User: How does this 87-residue minibinder sit on its target, an HTH LytTR-type domain-containing protein from Pseudoalteromonas?

Target: MLDEHKEREQPTKIKISHAGKTDFISCEEICFCKGARDYVELVINNRGSVLHHNSLSELESTLPATFLRVHRSYIVNTQFITSLSRSASGTGILHLSTGDEVPVSRRIMPKVRDALG

Starting binder: SNPELEKEIKKEYKELNKKEEEFEKLLDKYPPKDAKKILRLGRKIMRSFRKLAKLEGTDEKELSKEFEEDLEDAREIIRRHEELENQ

Backbone model:
Amino acid sequence: MLDEHKEREQPTKIKISHAGKTDFISCEEICFCKGARDYVELVINNRGSVLHHNSLSELESTLPATFLRVHRSYIVNTQFITSLSRSASGTGILHLSTGDEVPVSRRIMPKVRDALG
Amino acid sequence: SNPELEKEIKKEYKELNKKEEEFEKLLDKYPPKDAKKILRLGRKIMRSFRKLAKLEGTDEKELSKEFEEDLEDAREIIRRHEELENQ
Repeated sequence: MLDEHKEREQPTKIKISHAGKTDFISCEEICFCKGARDYVELVINNRGSVLHHNSLSELESTLPATFLRVHRSYIVNTQFITSLSRSASGTGILHLSTGDEVPVSRRIMPKVRDALG
Repeated sequence: SNPELEKEIKKEYKELNKKEEEFEKLLDKYPPKDAKKILRLGRKIMRSFRKLAKLEGTDEKELSKEFEEDLEDAREIIRRHEELENQ
């Protein structure tokens, strides 16, 4: 069995496991990920969400470079970002094309602003 | 404004950011391994927000709002893990 994805391409799908079920989800369909204790909720464009037994840190290392960790509890797919709102305290809110809002922590805001240009 | 005060504020934010990063790293793993250290660090971070609010003349509650939510989440994670270990 050849492992052609290892050397040339970022993954286009990821394996999702929860409650004994296994699914493969196209990364480009994932809008954002929300972490909770021992699982992550992946919000899928036009389909609601699926649960994945993993940590955000492990998922962050697996997802393509279009995904950005923006908060302790959130990873966002930058392809869905439409705008960034900033507060006086230095926190932010990312507005997604889906109508969802994803928080950006104060400490991470400079990195997010640099990534969005 | 006062350059010396601005320098002190910048230094305090730098120290706060380091504490927040450590706090997040300790919670990045489930189950949490050192609940007492996590909670102690949370209190230190809250004190840092209080000091910064005084230095800047800003509202502590607004400044620390995000972290207060993170700290409450951390308490719930720790509490639920301790319950599971007692089952």

Advisor: All structures and binding effects here are computed, not measured. The binder lays helices 1 and 3 against an arginine-rich surface. On helix 1, Glu20, Glu24 and Asp28 form salt bridges with target Arg106, Arg107 and Arg69, respectively. On helix 3, Glu66 hydrogen-bonds to the backbone of target Arg106, Asp70 and Asp73 pair with target Arg72, and Arg80 lies near target Arg37.

User: What does Glu21→Lys + Asp70→Glu do to the binder?

Advisor: Predicted binding is reduced. Lys21 still rests against target Arg107, but now brings a like charge to it. The longer Glu70 touches target Arg72 without the former salt bridge. Neither mutation is isolated, and the starting design remains the current lead.

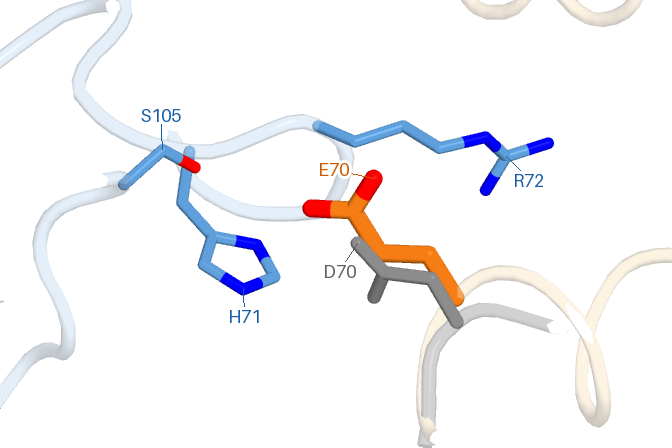
Asp70→Glu near target His71, Arg72 and Ser105, with the old side chain gray, the new one orange and target residues blue. These views use one predicted model apiece and draw its polar contacts as dashes; only those that persist from model to model count as bonds in the text.

User: And Tyr30→Trp + Glu66→Phe?

Advisor: This variant is a far poorer predicted binder, with no reliable placement on the target. Loop residue Tyr30 originally touches target Arg37 and Asp38, while Glu66 lies against target Thr91 and Ser105. Phenylalanine cannot supply glutamate's hydrogen bond, which may matter, as may tryptophan's bulk.

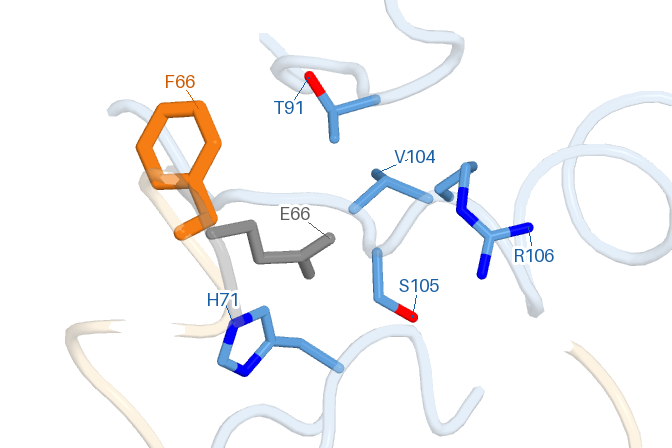
Glu66→Phe laid onto the earlier pose, near target Thr91, Ser105 and Arg106.

User: What about Lys19→Thr + Glu21→Asp?

Advisor: The pair is predicted to weaken binding. Position 19 has no lasting target contact either way. Asp21 gains a salt bridge with target Arg107, but binder Asp28 loses its own with target Arg69, and contacts with target Arg37 and Thr91 drop away. The local gain may come at the expense of the wider fit.

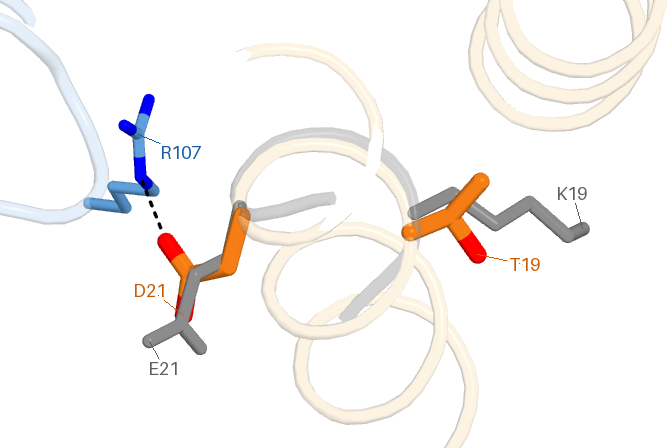
Glu21→Asp and Lys19→Thr, shown with target Arg107.

User: How does Asn17→Pro + Phe49→Met fare?

Advisor: Predicted binding is sharply reduced, and the bound arrangement becomes uncertain. In the current lead, Asn17 hydrogen-bonds to target Arg106, which Phe49 on helix 2 only grazes. Proline removes the polar side chain and probably distorts helix 1, though methionine may contribute too.

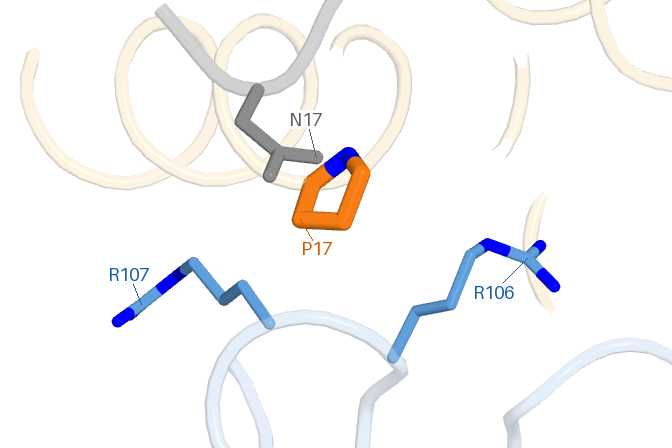
Asn17→Pro beside target Arg106 and Arg107.

User: What happens with Leu16→Glu + Asn17→Tyr + Glu21→Tyr?

Advisor: They are predicted to destabilize the complex greatly, leaving no dependable pose. These helix 1 positions border target Arg106 and Arg107. Two large rings may crowd those arginines, outweighing any attraction from the added acid.

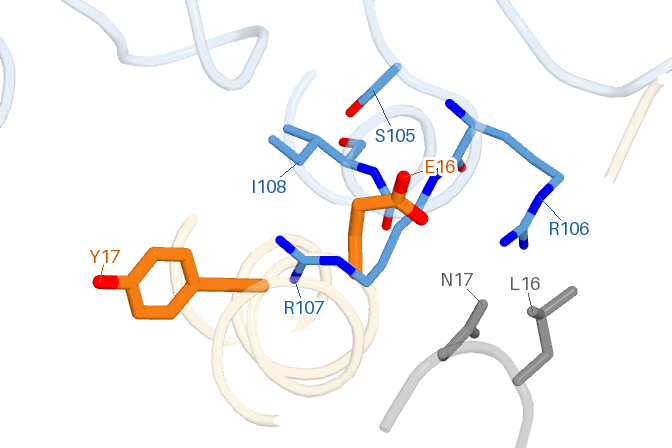
Asn17→Tyr and Leu16→Glu overlaid on the earlier pose, near target Arg106 and Arg107.

User: And Glu24→Lys + Ile77→Ser + Arg80→Lys?

Advisor: This is a much poorer predicted binder, and its position cannot be resolved. Lys24 reverses the charge that pairs with target Arg107, plausibly turning attraction into repulsion. Near target Arg37, Ser77 replaces a marginal contact residue and Lys80 keeps a positive charge.

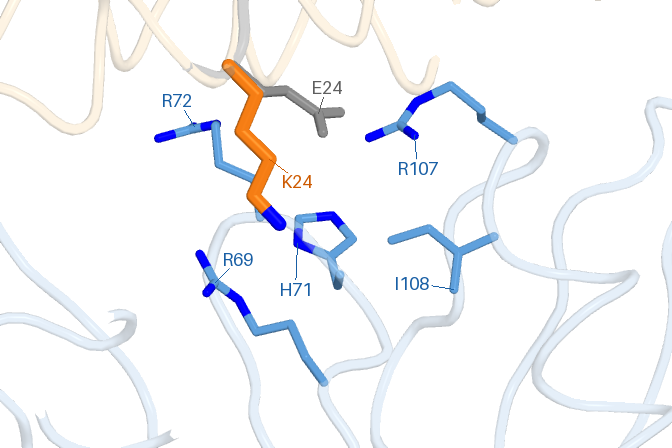
Glu24→Lys placed on the earlier pose, among target Arg69, Arg72 and Arg107.

User: What does Glu24→Asp + Asp70→Asn do?

Advisor: Predicted binding is improved. The shorter Asp24 keeps both the salt bridge with target Arg107 and the contact with target Arg72. Neutral Asn70 holds that same Arg72 by a hydrogen bond instead of a salt bridge, while binder Tyr13 loses touch with target Arg106. These contacts do not clearly explain the gain. Both mutations carry forward in the current lead.

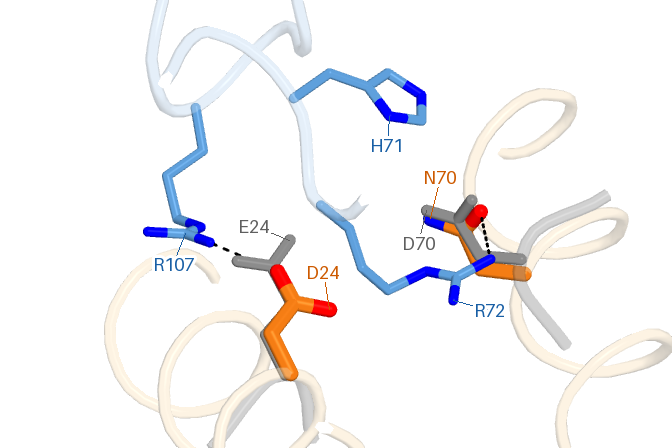
Glu24→Asp and Asp70→Asn with target His71, Arg72 and Arg107.

User: How about Glu76→Asp + Arg80→Tyr?

Advisor: Together they are predicted to strengthen binding. Position 76 on helix 3, previously without a steady partner, forms a salt bridge with target Arg37. Tyr80 removes a positive charge beside that arginine, lies against it and hydrogen-bonds to target Asp38. Binder Tyr13 also regains its contact, and binder Leu27 meets target Arg72. Replacing repulsion with complementary contacts probably helps, and both mutations join the current lead.

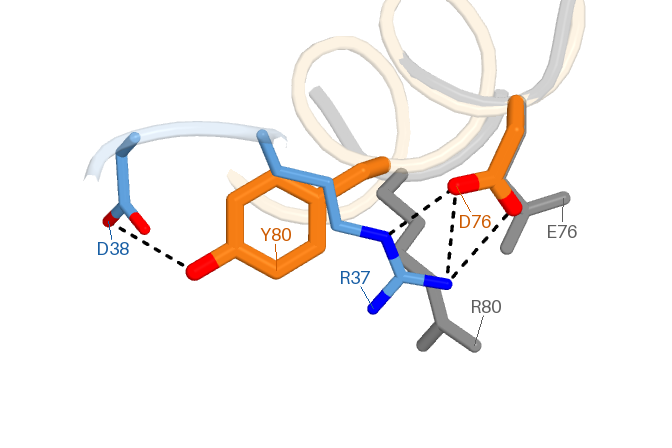
Arg80→Tyr and Glu76→Asp near target Arg37 and Asp38, with the old binder laid onto the new pose.

User: And Glu21→Asp + Asp24→Glu?

Advisor: Predicted binding is greatly reduced. Asp21 gains a salt bridge with target Arg107, and Glu24 keeps the partners of Asp24. However, binder Asn17 loses contact with that arginine, and binder Asp76 no longer pairs with target Arg37. Side-chain length here may influence how the distant end of the interface sits.

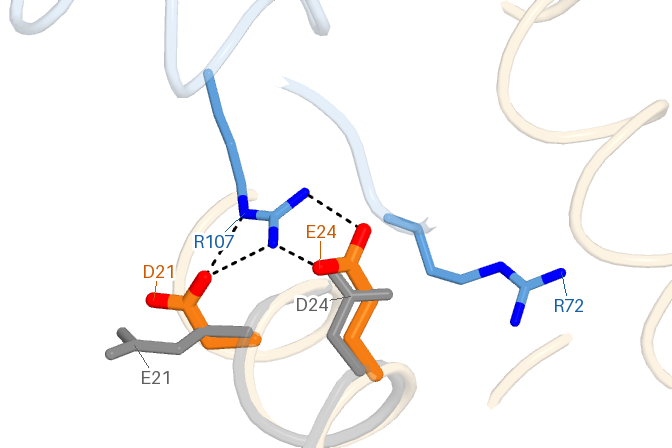
Asp24→Glu and Glu21→Asp beside target Arg72 and Arg107.

User: What comes of Leu16→Arg + Leu27→Phe?

Advisor: The variant is a far poorer predicted binder, without a trustworthy bound structure. Arg16 puts a positive charge near target Arg106, and Phe27 enlarges a side chain already resting on target Arg72. Repulsion, crowding or both could be responsible.

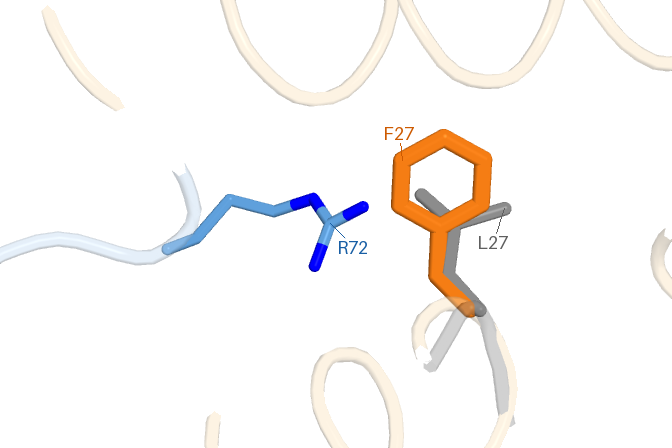
Leu27→Phe superimposed on the earlier pose, beside target Arg72.

User: What about Glu21→Ile + Glu66→Thr?

Advisor: These are predicted to weaken binding severely, and no clear pose emerges. Glu66 in the current lead hydrogen-bonds to target Ser105 and the backbone of target Arg106, which threonine may be too short to reach. Both mutations also remove negative charge and introduce beta-branched residues, which generally suit helices less well.

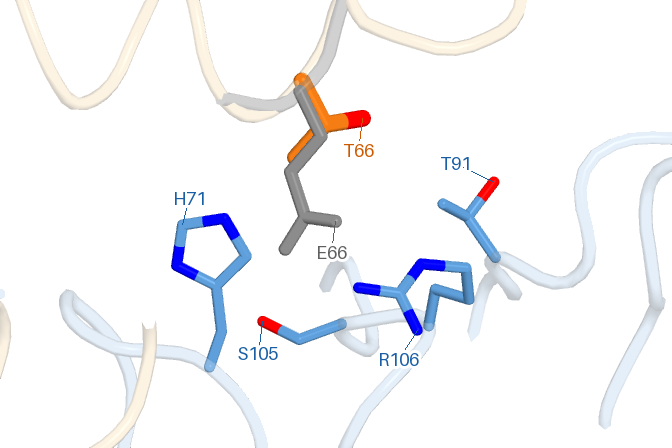
Glu66→Thr laid onto the earlier pose, near target Thr91, Ser105 and Arg106.

User: How does Phe49→Tyr + Glu72→Ala + Glu85→Ala fare?

Advisor: It is a better predicted binder. Where Phe49 only brushes target Arg106, tyrosine's added hydroxyl allows a hydrogen bond from helix 2. Binder positions 72 and 85 have no steady target contact before or after. The new bond is a plausible explanation, although the helix-friendly alanines may also contribute. All three enter the current lead.

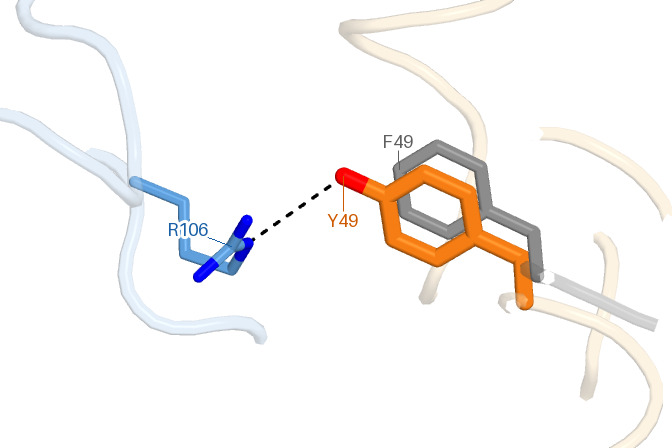
Phe49→Tyr beside target Arg106.

User: And Tyr49→Trp + Asp73→Tyr + His81→Glu?

Advisor: The combination is predicted to destabilize the complex substantially. Trp49 gives up the hydrogen bond to target Arg106. Tyr73 reaches target Arg37, while Glu81 finds no lasting partner. Elsewhere, binder Asp28 loses a salt bridge with target Arg72, and binder Glu66 loses its hydrogen bond to target Ser105. The new ring contact seems a poor exchange for those polar links.

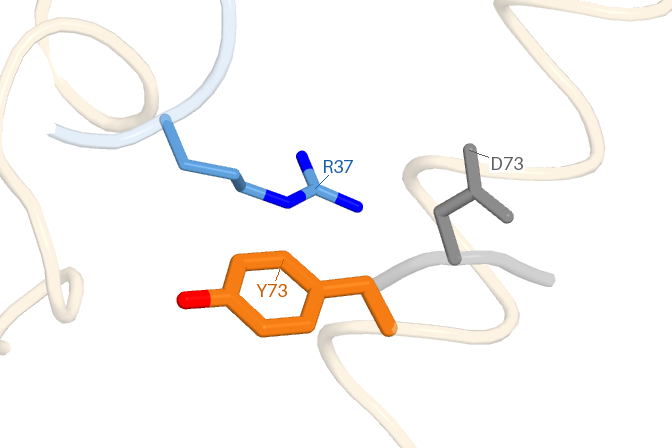
Asp73→Tyr near target Arg37, with the old binder overlaid on the new pose.

User: What does Asn17→Asp + Lys65→Ala do?

Advisor: Predicted binding is essentially unchanged. Asp17 turns the hydrogen bond with target Arg106 into a salt bridge, and position 65 stays out of the interface. Since binder Glu20 already pairs with that arginine, another acid may add little. Neither mutation is kept.

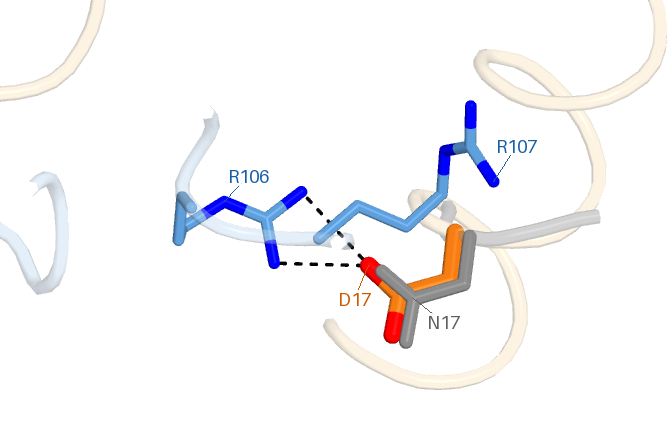
Asn17→Asp with target Arg106 and Arg107.

User: And Asn17→Asp + Arg47→Lys?

Advisor: This too leaves predicted binding about unchanged. Asp17 forms the same salt bridge, and position 47 has no steady target contact. Binder Tyr49 loses its hydrogen bond to target Arg106, and binder Asp24 no longer rests on target Arg72. Gains and losses may cancel, and the current lead stands.

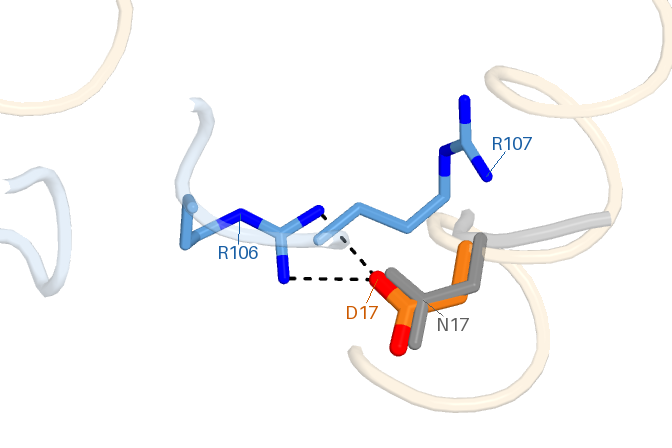
Asn17→Asp next to target Arg106 and Arg107.

User: What happens with Tyr13→Phe + Glu21→Asp + Tyr80→Arg?

Advisor: Predicted binding is strongly reduced. Phe13 still touches target Arg106, and Asp21 pairs with target Arg107. Arg80, however, gives up the hydrogen bond to target Asp38 and restores a like charge beside target Arg37, which loses its salt bridge with binder Asp76. Repulsion is a reasonable suspect, but the other variants containing Asp21 also fare worse.

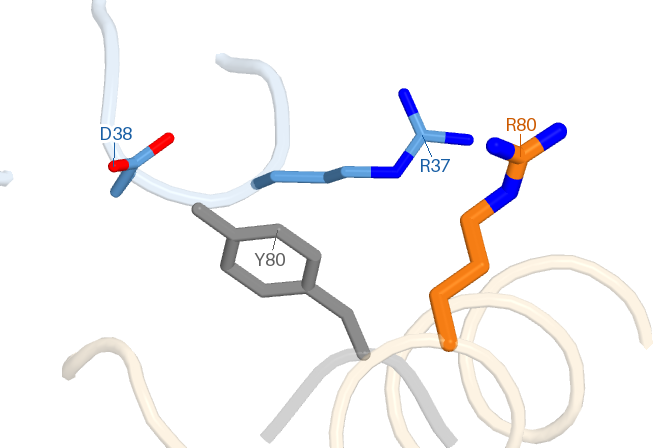
Tyr80→Arg beside target Arg37 and Asp38.

User: How about Glu21→Lys + Asp28→Pro + Glu66→Gln?

Advisor: This variant is a much poorer predicted binder, with no convincing placement. It strips three acids from a face that meets arginines. Pro28 cannot keep the salt bridges with target Arg69 and Arg72 and may disturb helix 1, while Gln66 alters the group bonding to target Ser105 and Arg106. Their separate effects are unknown.

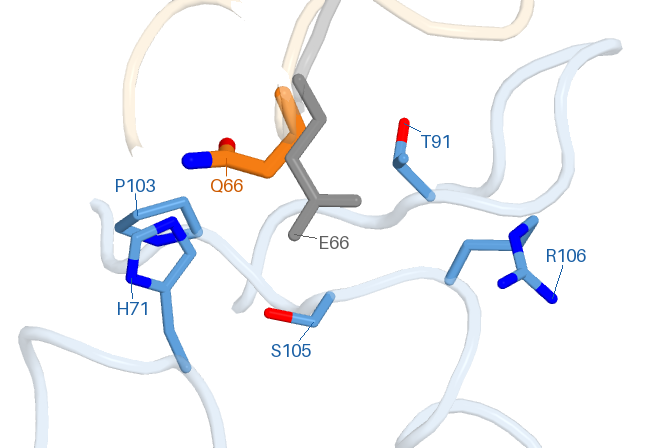
Glu66→Gln set onto the earlier pose, near target Thr91, Ser105 and Arg106.

User: Which design is best overall, and what does this target want?

Advisor: The best carries Glu24→Asp + Phe49→Tyr + Asp70→Asn + Glu72→Ala + Glu76→Asp + Arg80→Tyr + Glu85→Ala. It is a far better predicted binder than the start, with a confidently modelled interface.

Final binder: SNPELEKEIKKEYKELNKKEEEFDKLLDKYPPKDAKKILRLGRKIMRSYRKLAKLEGTDEKELSKEFEENLADARDIIRYHEELANQ

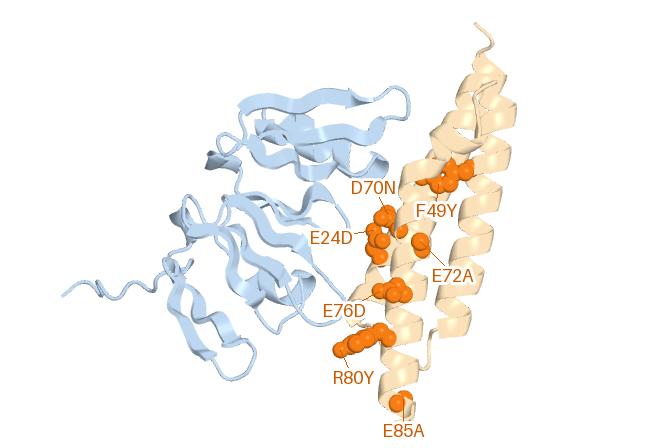
The whole final complex, with the target pale blue, the binder pale orange and side chains that differ from the start as orange spheres.

The predictions favor well-placed acids and hydrogen-bonding groups facing the target's arginines. On binder helix 1, Glu20 pairs with target Arg106, Asp24 with target Arg107, and Asp28 with target Arg69 and Arg72. Binder Tyr13, Glu21 and Leu27 supply packing, and position 17 appears to accept asparagine or aspartate. On helix 3, Glu66 holds target Ser105 and the neighboring backbone, while Asp76 pairs with target Arg37. Tyrosine appears to suit binder positions 49 and 80, where it bonds to target Arg106 and Asp38, respectively.

The predictions disfavor variants that put positive charges near these arginines, prolines in helix 1, or bulky rings at binder positions 17 and 27, as well as those replacing binder Glu21 or Glu66. Because the mutations come in groups, these preferences are inferences. An extra salt bridge does not guarantee better predicted binding, so judge each new contact by what the rest of the interface keeps.